The target is a bacterial Rrf2 family transcriptional regulator.

Target sequence: MISQKAKYALRALVSLARTGRGETMMIGEISKEQSIPKKFLEQILLELKRAGYVASRRGRAGGYELLMAPERIMYGDVLRLIDGPIAPLPCLSKIAYRKCEDCREEASCEVRHVFERVTLATREVLDQTSLADSLRLEELPV

Starting nanobody, numbered sequentially like the target: DVQLQASGGGSVQAGGSLRLSCVASQNLGRFYSLGWYRQVPGSQRERVALITPRGIIYAGSVEGRFTISRDNAKNSIYLQMNNLKPEDSAVYYCRANNWDGYWGQGTQVTVSS

Folding the sequences together gives this model.
């Protein structure tokens, strides 16, 4: 399940990407545009900054700017940064594997086999979808 | 590279209307956003209207009076400005953004009392 924090992180990145290379948005502008509580957004932007997605700037053009082209920002990477492993079961995590407490044998677990297919499909979509793929304008009827 | 050519500015009395046009050298669907900005001397450019995938955003000062639109077949962005006020006087710039931001050369709008 995608957390509210991860959803807000993606929304913040969308706003910054729409602003453009070298342009900034103040945290209050992002908060208002995306309806994100400002204190929560501060925590999110700090994590994004530590991971190299954004920088803060001071002075006349102060605010936050996106450091990475949207084509290079993959949904799966941002979700892992904020939420950790993309897995419906602990035993399907690529990053933080652990055995389910009730699981006797992973190879024979009927539930695991079904969710393995779900997890692989989910990771494929998220790891192949960039921020740019969601930012482009749609063609409109003439 | 992207070129934007703005036109349609001019002088008009308060209460009048103008329609600005901006022709892009590329298909508009490739951009993340399309907009109009304005600037008076000594001030920062301010966003007037913006088309995004989620919808259209207007500055509060122009909402209800200005309408942004686009024509994909003509690679064109428009700003219909109605009920113009002297405080709307500025150089108007179109902008297209696909991560790199592109600006038109500007077109002067002057609204007299």
């Amino acid at each position: 399940m995608i957390s509210q924090k991860a959803k807000y992180a993606l929304r913040a990145l969308v706003s910054l990407a729409r602003t453009g290379r070298g342009e900034t948005m103040m945290i209050g502008e992002i908060s208002k545009e995306q309806s994100i509580p400002k204190k929560f957004l501060e925590q999110i932007l700090l994590e994004l900054k530590r991971a190299g997605y954004v920088a803060s700037r001071r002075g006349r053009a102060g605010g936050y700017e996106l450091l990475m082209a949207p084509e290079r920002i993959m949904y799966g990477d941002v979700l892992r940064l904020i939420d950790g492993p993309i897995a419906p079961l602990p035993c399907l995590s690529k990053i933080a594997y652990r055995k389910c407490e009730d699981c006797r044998e992973e190879a024979s677990c009927e539930v695991r086999h079904v969710f393995e297919r779900v997890t692989l499909a989910t990771r494929e979509v998220l790891d192949q979808t960039s921020l740019a793929d969601s930012l482009r304008l749609e063609e409109l009827p003439v | 590279d992207v070129q934007l050519q703005a036109s349609g500015g001019g002088s008009v009395q308060a209460g009048g209307s103008l329609r600005l046009s901006c022709v892009a050298s590329q298909n508009l669907g490739r951009f993340y956003s399309l907009g109009w900005y304005r600037q008076v001397p000594g001030s920062q450019r301010e966003r007037v209207a913006l088309i995004t995938p989620r919808g259209i955003i207007y500055a509060g000062s122009v909402e209800g009076r200005f309408t942004i639109s686009r024509d994909n077949a003509k690679n064109s962005i428009y700003l219909q400005m109605n009920n113009l006020k002297p405080e709307d006087s500025a150089v108007y710039y179109c902008r297209a953004n696909n991560w790199d931001g592109y600006w038109g050369q500007g077109t002067q709008v002057t609204v007299s009392s």

Every structure and every effect on binding described here comes from computer prediction, not from measurement.

The first mutant carries P53S in CDR2, where the starting proline rests against the target's Leu135 and Leu137. Predicted affinity rises. Ser53 hydrogen bonds to the backbone of target Ser134, so a small polar side chain probably suits this spot by reaching a main-chain group that proline cannot. This mutant becomes the baseline, the best design so far, on which further substitutions are made.

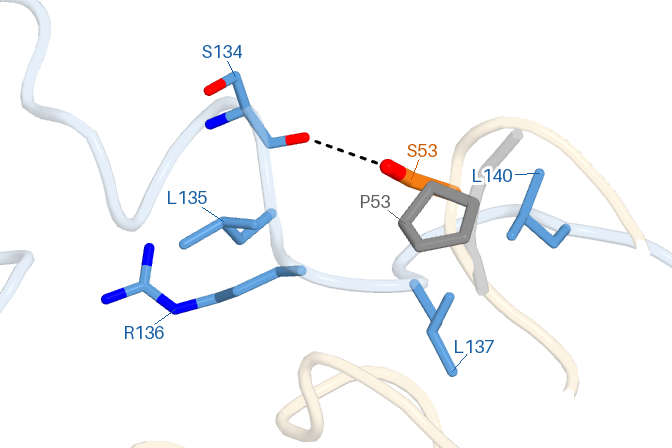
P53S near target Ser134, Leu135 and Leu137, with the old side chain gray, the new one orange and target residues blue. Here and below, any dashes link polar atoms that lie close in one sampled model; the text counts only contacts that most of the models share.

Next, L28F in CDR1 is paired with R95E in CDR3. Leu28 only grazes target Leu137, while Arg95 hydrogen bonds to the backbone of target Thr19. The pair is predicted to be tolerated, and the baseline stays. Phe28 remains peripheral, Glu95 finds no stable partner, and a salt bridge appears between framework Arg47 and target Glu33. The Thr19 bond seems dispensable, unless this gain masks its loss.

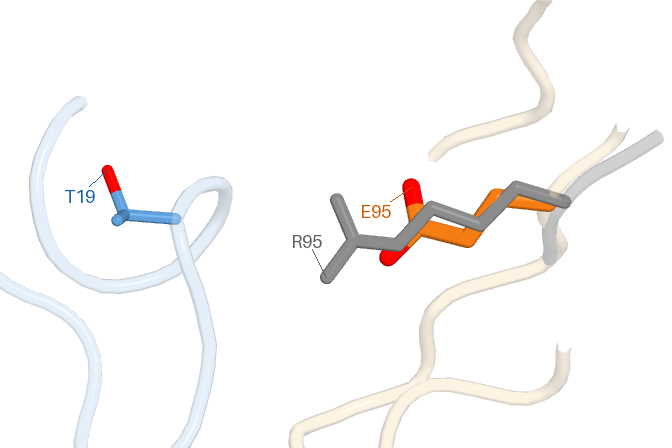
R95E beside target Thr19.

S53T and R95S alter the residues that bond to the backbones of target Ser134 and Thr19, respectively. Predicted affinity holds steady, so neither is adopted. Thr53 instead hydrogen bonds to target Arg18 and lies against Leu135 and Leu137, plausibly an even trade. Ser95 makes no lasting contact, and the nanobody's Asn97 loses its bond to the Arg18 backbone. Again, arginine looks replaceable at position 95.

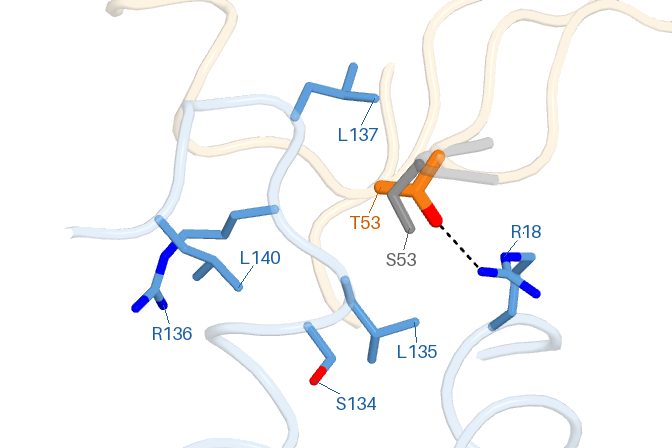
S53T among target Arg18, Ser134, Leu135 and Leu137.

Another mutant combines S33L with W99M. Ser33 in CDR1 brushes target Arg18 and Leu137. Trp99 in CDR3 nestles among target Gly20, Arg21, Leu66, Met68, Ala69 and Pro70, and shares a backbone hydrogen bond with Arg21. Predicted affinity falls sharply, and the mutant is dropped. No reliable binding pose emerges. Methionine may be a poor replacement for the broad indole ring, but leucine could also crowd position 33.

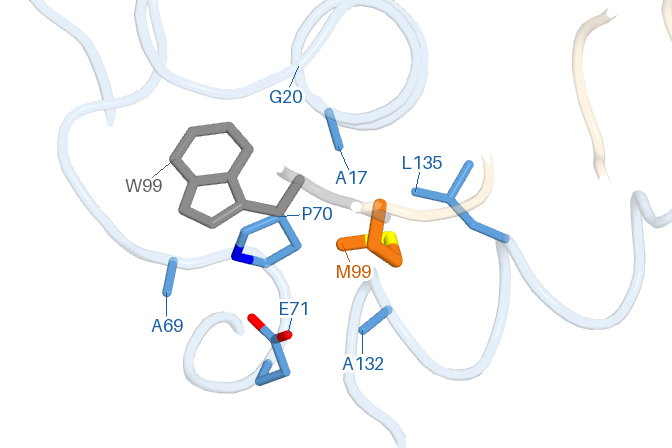
W99M near target Gly20, Ala69 and Pro70.

G29R adds a side chain to a CDR1 glycine whose backbone hydrogen bonds to those of target Leu137 and Glu138. The substitution is predicted to be damaging and is left behind. Arg29 keeps only the Leu137 bond and forms no salt bridge with the nearby glutamates, although the Arg47 bridge to target Glu33 reappears. Glycine's flexibility may help the two backbones line up.

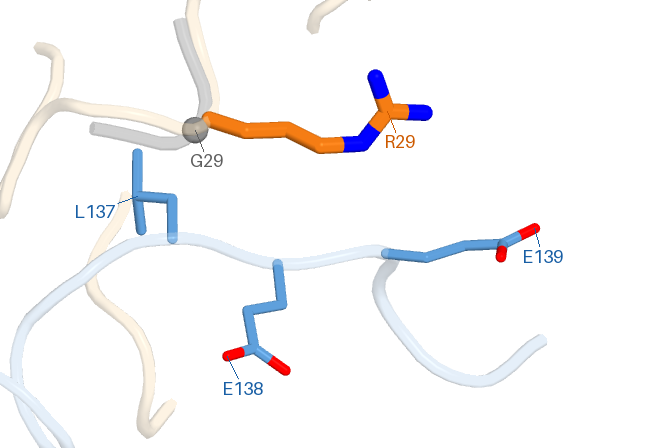
G29R beside target Leu137, Glu138 and Glu139.

In CDR3, N97W replaces an asparagine that hydrogen bonds to the backbone of target Arg18. Predicted affinity decreases, so Asn97 stays. The tryptophan covers target Ala17 through Gly20, but the asparagine's bond is gone, as is that from the nanobody's Arg95 to Thr19. Ser53 gains a bond to Arg18, while the nanobody's Arg54 presses against this like-charged residue. Added bulk apparently cannot repay lost backbone bonds and possible repulsion.

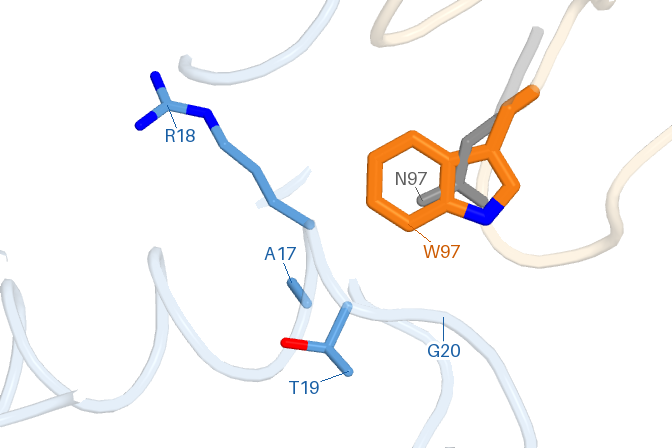
N97W against target Ala17, Arg18, Thr19 and Gly20.

R30N and Y32F both lie in CDR1, where Arg30 skims target Arg136 and Tyr32 sits against target Pro70, Ala132, Leu135 and Arg136. Predicted affinity is essentially unchanged, and the baseline stands. Both new residues keep their predecessors' contacts, suggesting that the ring at position 32 matters more than its hydroxyl.

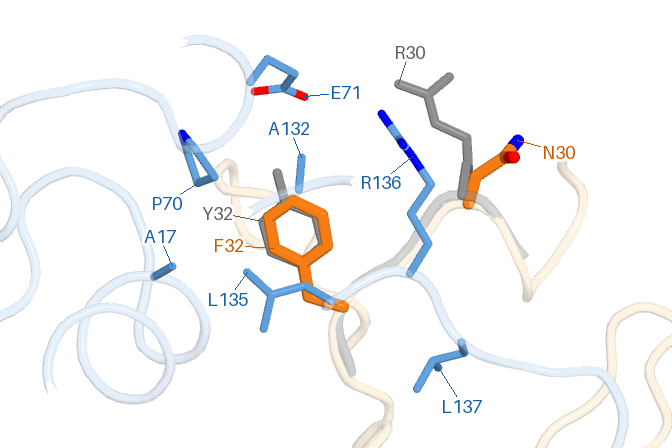
Y32F and R30N near target Pro70, Ala132, Leu135 and Arg136.

Y32W enlarges the ring on that same target patch. Predicted affinity falls, and the tyrosine is retained. Trp32 additionally reaches target Ala17 and Glu71, and the Arg47 salt bridge forms again. These contacts do not explain the decline, though the larger ring may fit awkwardly.

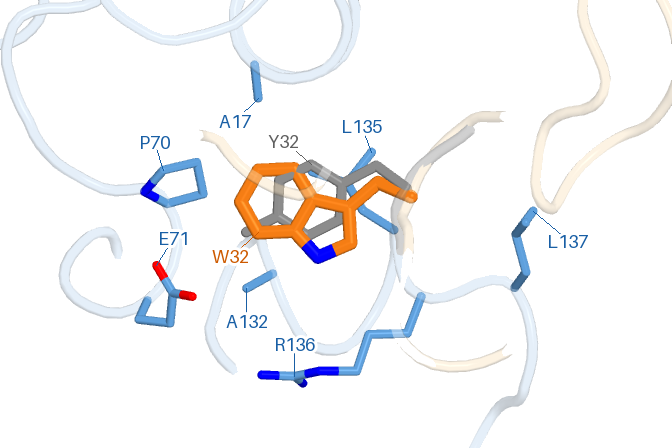
Y32W among target Ala17, Pro70, Glu71, Leu135 and Arg136.

Y32K replaces this ring with lysine, while D100R changes a CDR3 aspartate that forms a salt bridge with target Arg21. Together they are predicted to be severely damaging and are discarded. The complex cannot be modelled with confidence. Each would put positive charge near a target arginine, Arg136 or Arg21, so repulsion is plausible, as is lost ring packing.

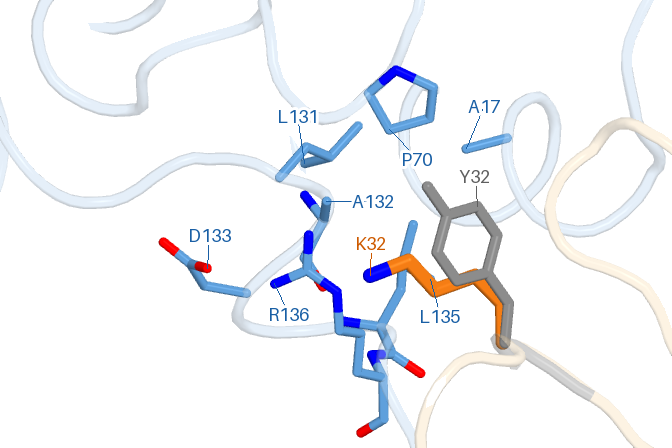
Y32K laid onto the baseline's pose, near target Pro70, Leu135 and Arg136.

R30G and R54G remove two arginines: Arg30 lightly touches target Arg136, and Arg54 in CDR2 has no consistent partner. Predicted affinity increases, making this the new baseline. The glycines sit at the fringes of target Arg136 and Arg18, and Arg47 bridges to target Glu33. Less positive charge near target arginines may help, as may freer loops. Neither substitution is tested alone, and the earlier mutant containing R30N showed no predicted gain.

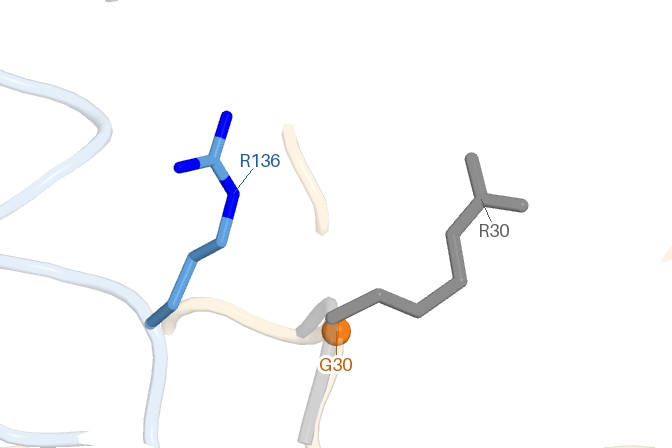
R30G beside target Arg136.

G29Y comes with S33R. Gly29 pairs with the backbone of target Leu137 and Glu138, and Ser33 lies at the edge of target Arg18 and Leu137. The combination is predicted to be damaging and is not kept. Tyr29 leans on Glu138 and Glu139 but retains only the Leu137 bond, while Arg33 meets Arg18. The nanobody also loses the Arg47 salt bridge and the bonds from Arg95 and Asn97 to the backbones of target Thr19 and Ala17. Placing like charges together may unsettle this region.

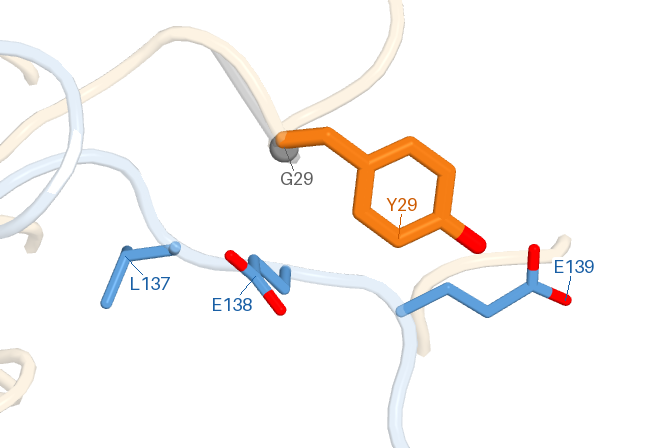
G29Y beside target Leu137, Glu138 and Glu139.

The next mutant joins Y32H with I56P. Tyr32 still contacts target Pro70, Ala132, Leu135 and Arg136, whereas Ile56 in CDR2 has no steady partner. The pair is predicted to be advantageous and enters the baseline. His32 touches just Pro70 and Leu135, and Pro56 stays clear of the target. Elsewhere, the nanobody's Leu50 gains contact with target Arg18, and Trp99 with target Leu67. A smaller ring might allow closer seating, or proline might stiffen CDR2; their effects cannot be separated.

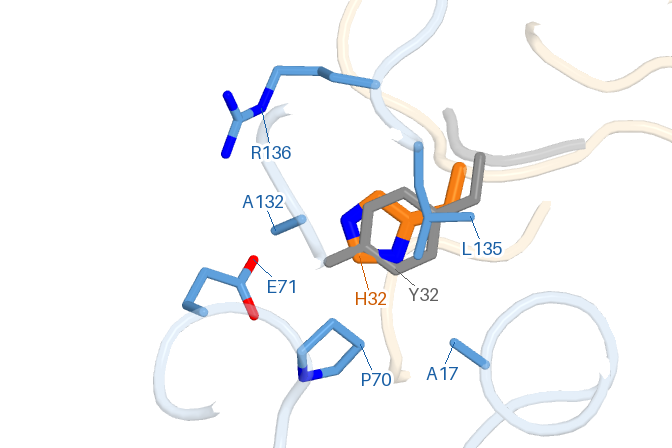
Y32H near target Pro70, Ala132, Leu135 and Arg136.

D100N neutralizes the aspartate paired with target Arg21. Predicted affinity hardly moves, and Asp100 remains. The asparagine only grazes Arg21, and framework Arg70 stops packing against target Leu137. The salt bridge evidently adds little, perhaps because water competes for the charges.

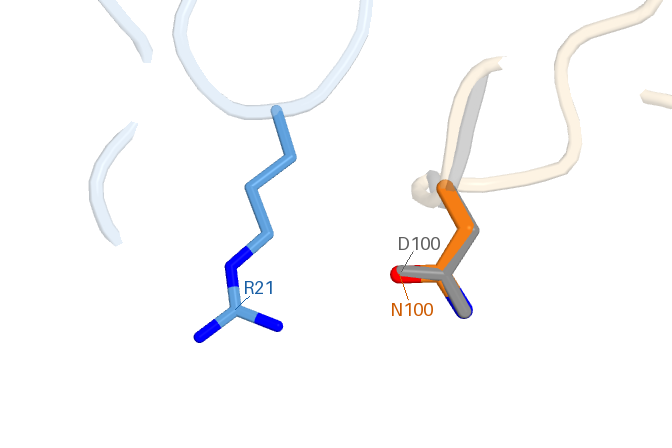
D100N beside target Arg21.

G30S alters a glycine that now shares a backbone hydrogen bond with target Leu137. It is predicted to be tolerated, leaving the baseline as it is. Ser30 loses that bond and merely brushes target Arg136. However, the nanobody's Gly29 bonds to the target's Glu138 backbone, and Arg70 trades packing on Leu137 for a bond to its backbone, which may compensate.

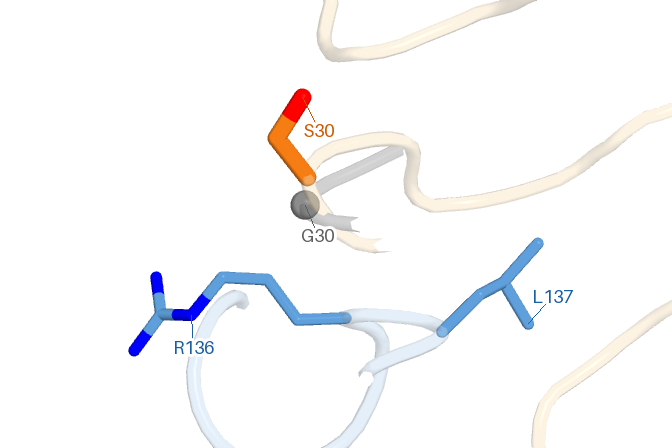
G30S beside target Arg136 and Leu137.

G29I and S33Y enlarge two small residues. Gly29 now lies loosely along target Leu137 to Glu139, and Ser33 hydrogen bonds to the backbone of target Arg18. Predicted affinity decreases steeply, and the pair is rejected. No dependable pose is found. Every mutant with a larger residue at position 33 has fared poorly, hinting at limited room, although each also carried another substitution.

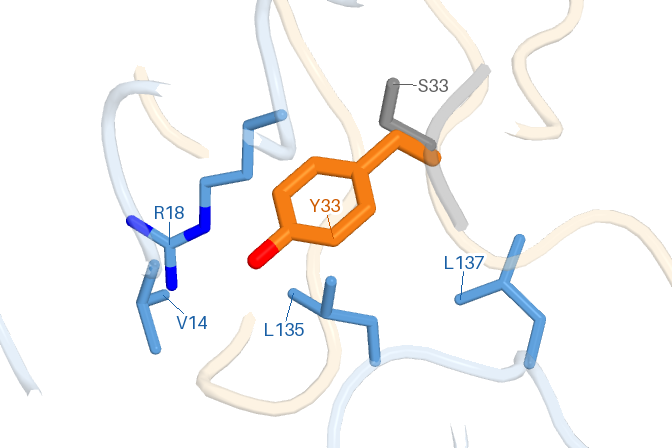
S33Y laid onto the baseline's pose, near target Val14, Arg18, Leu135 and Leu137.

G29Y is then combined with D100N, changing the glycine alongside target Leu137 to Glu139 and the aspartate bridging to target Arg21. Predicted affinity stays level, so the baseline holds. Tyr29 rests on Glu138 and Glu139, and Asn100 scarcely reaches Arg21. The nanobody's Leu50 loses contact with target Arg18, and Arg70 loses its bond to the Glu138 backbone. Position 29 can thus accept a ring in this baseline, which casts suspicion on S33R in the earlier pairing.

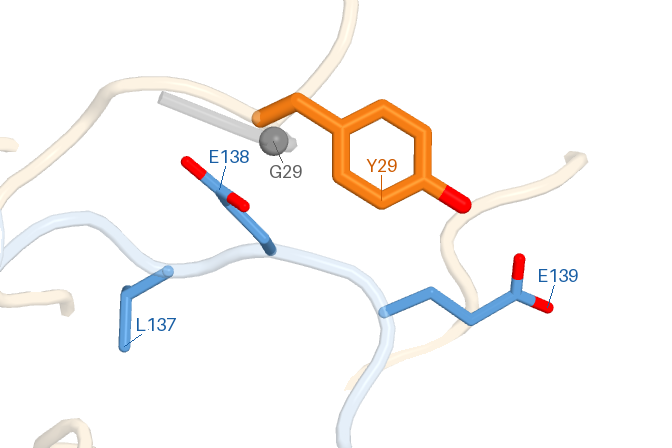
G29Y alongside target Leu137, Glu138 and Glu139.

The best design carries R30G, Y32H, P53S, R54G and I56P. It has a confidently modelled interface and a predicted affinity far above that of the starting nanobody.

Final sequence: DVQLQASGGGSVQAGGSLRLSCVASQNLGGFHSLGWYRQVPGSQRERVALITSGGPIYAGSVEGRFTISRDNAKNSIYLQMNNLKPEDSAVYYCRANNWDGYWGQGTQVTVSS

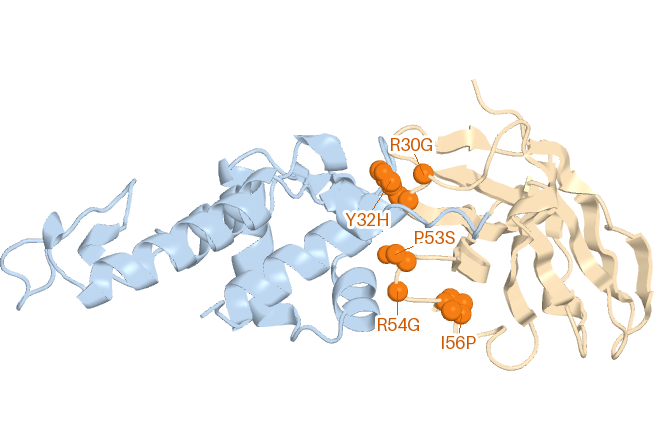
The final complex, with the target pale blue, the nanobody pale orange and side chains that differ from the start as orange spheres.

For this target, the predictions favor a binder that hydrogen bonds to exposed backbone and fits its side chains closely. The nanobody's Gly30 and Phe31 pair with the main chain of target Leu137, whose side chain meets the binder's Leu34, Ile51 and Arg70. Compact polar residues suit binder positions 33, 53 and 97, where they reach the backbones of target Ala17, Arg18 and Ser134. Position 32 suits a modest aromatic ring against target Pro70 and Leu135. Trp99 is worth preserving as the apparent anchor between target Gly20–Arg21 and Leu66–Pro70.

Arginine at binder position 95 and aspartate at 100 seem optional, and the Arg47 salt bridge does not itself signal higher predicted affinity. The predictions disfavor tryptophan at positions 32 and 97 and arginine at 29. With less certainty, since the evidence comes from paired substitutions, they also argue against bulk at position 33 and positive charge facing target Arg18, Arg21 or Arg136.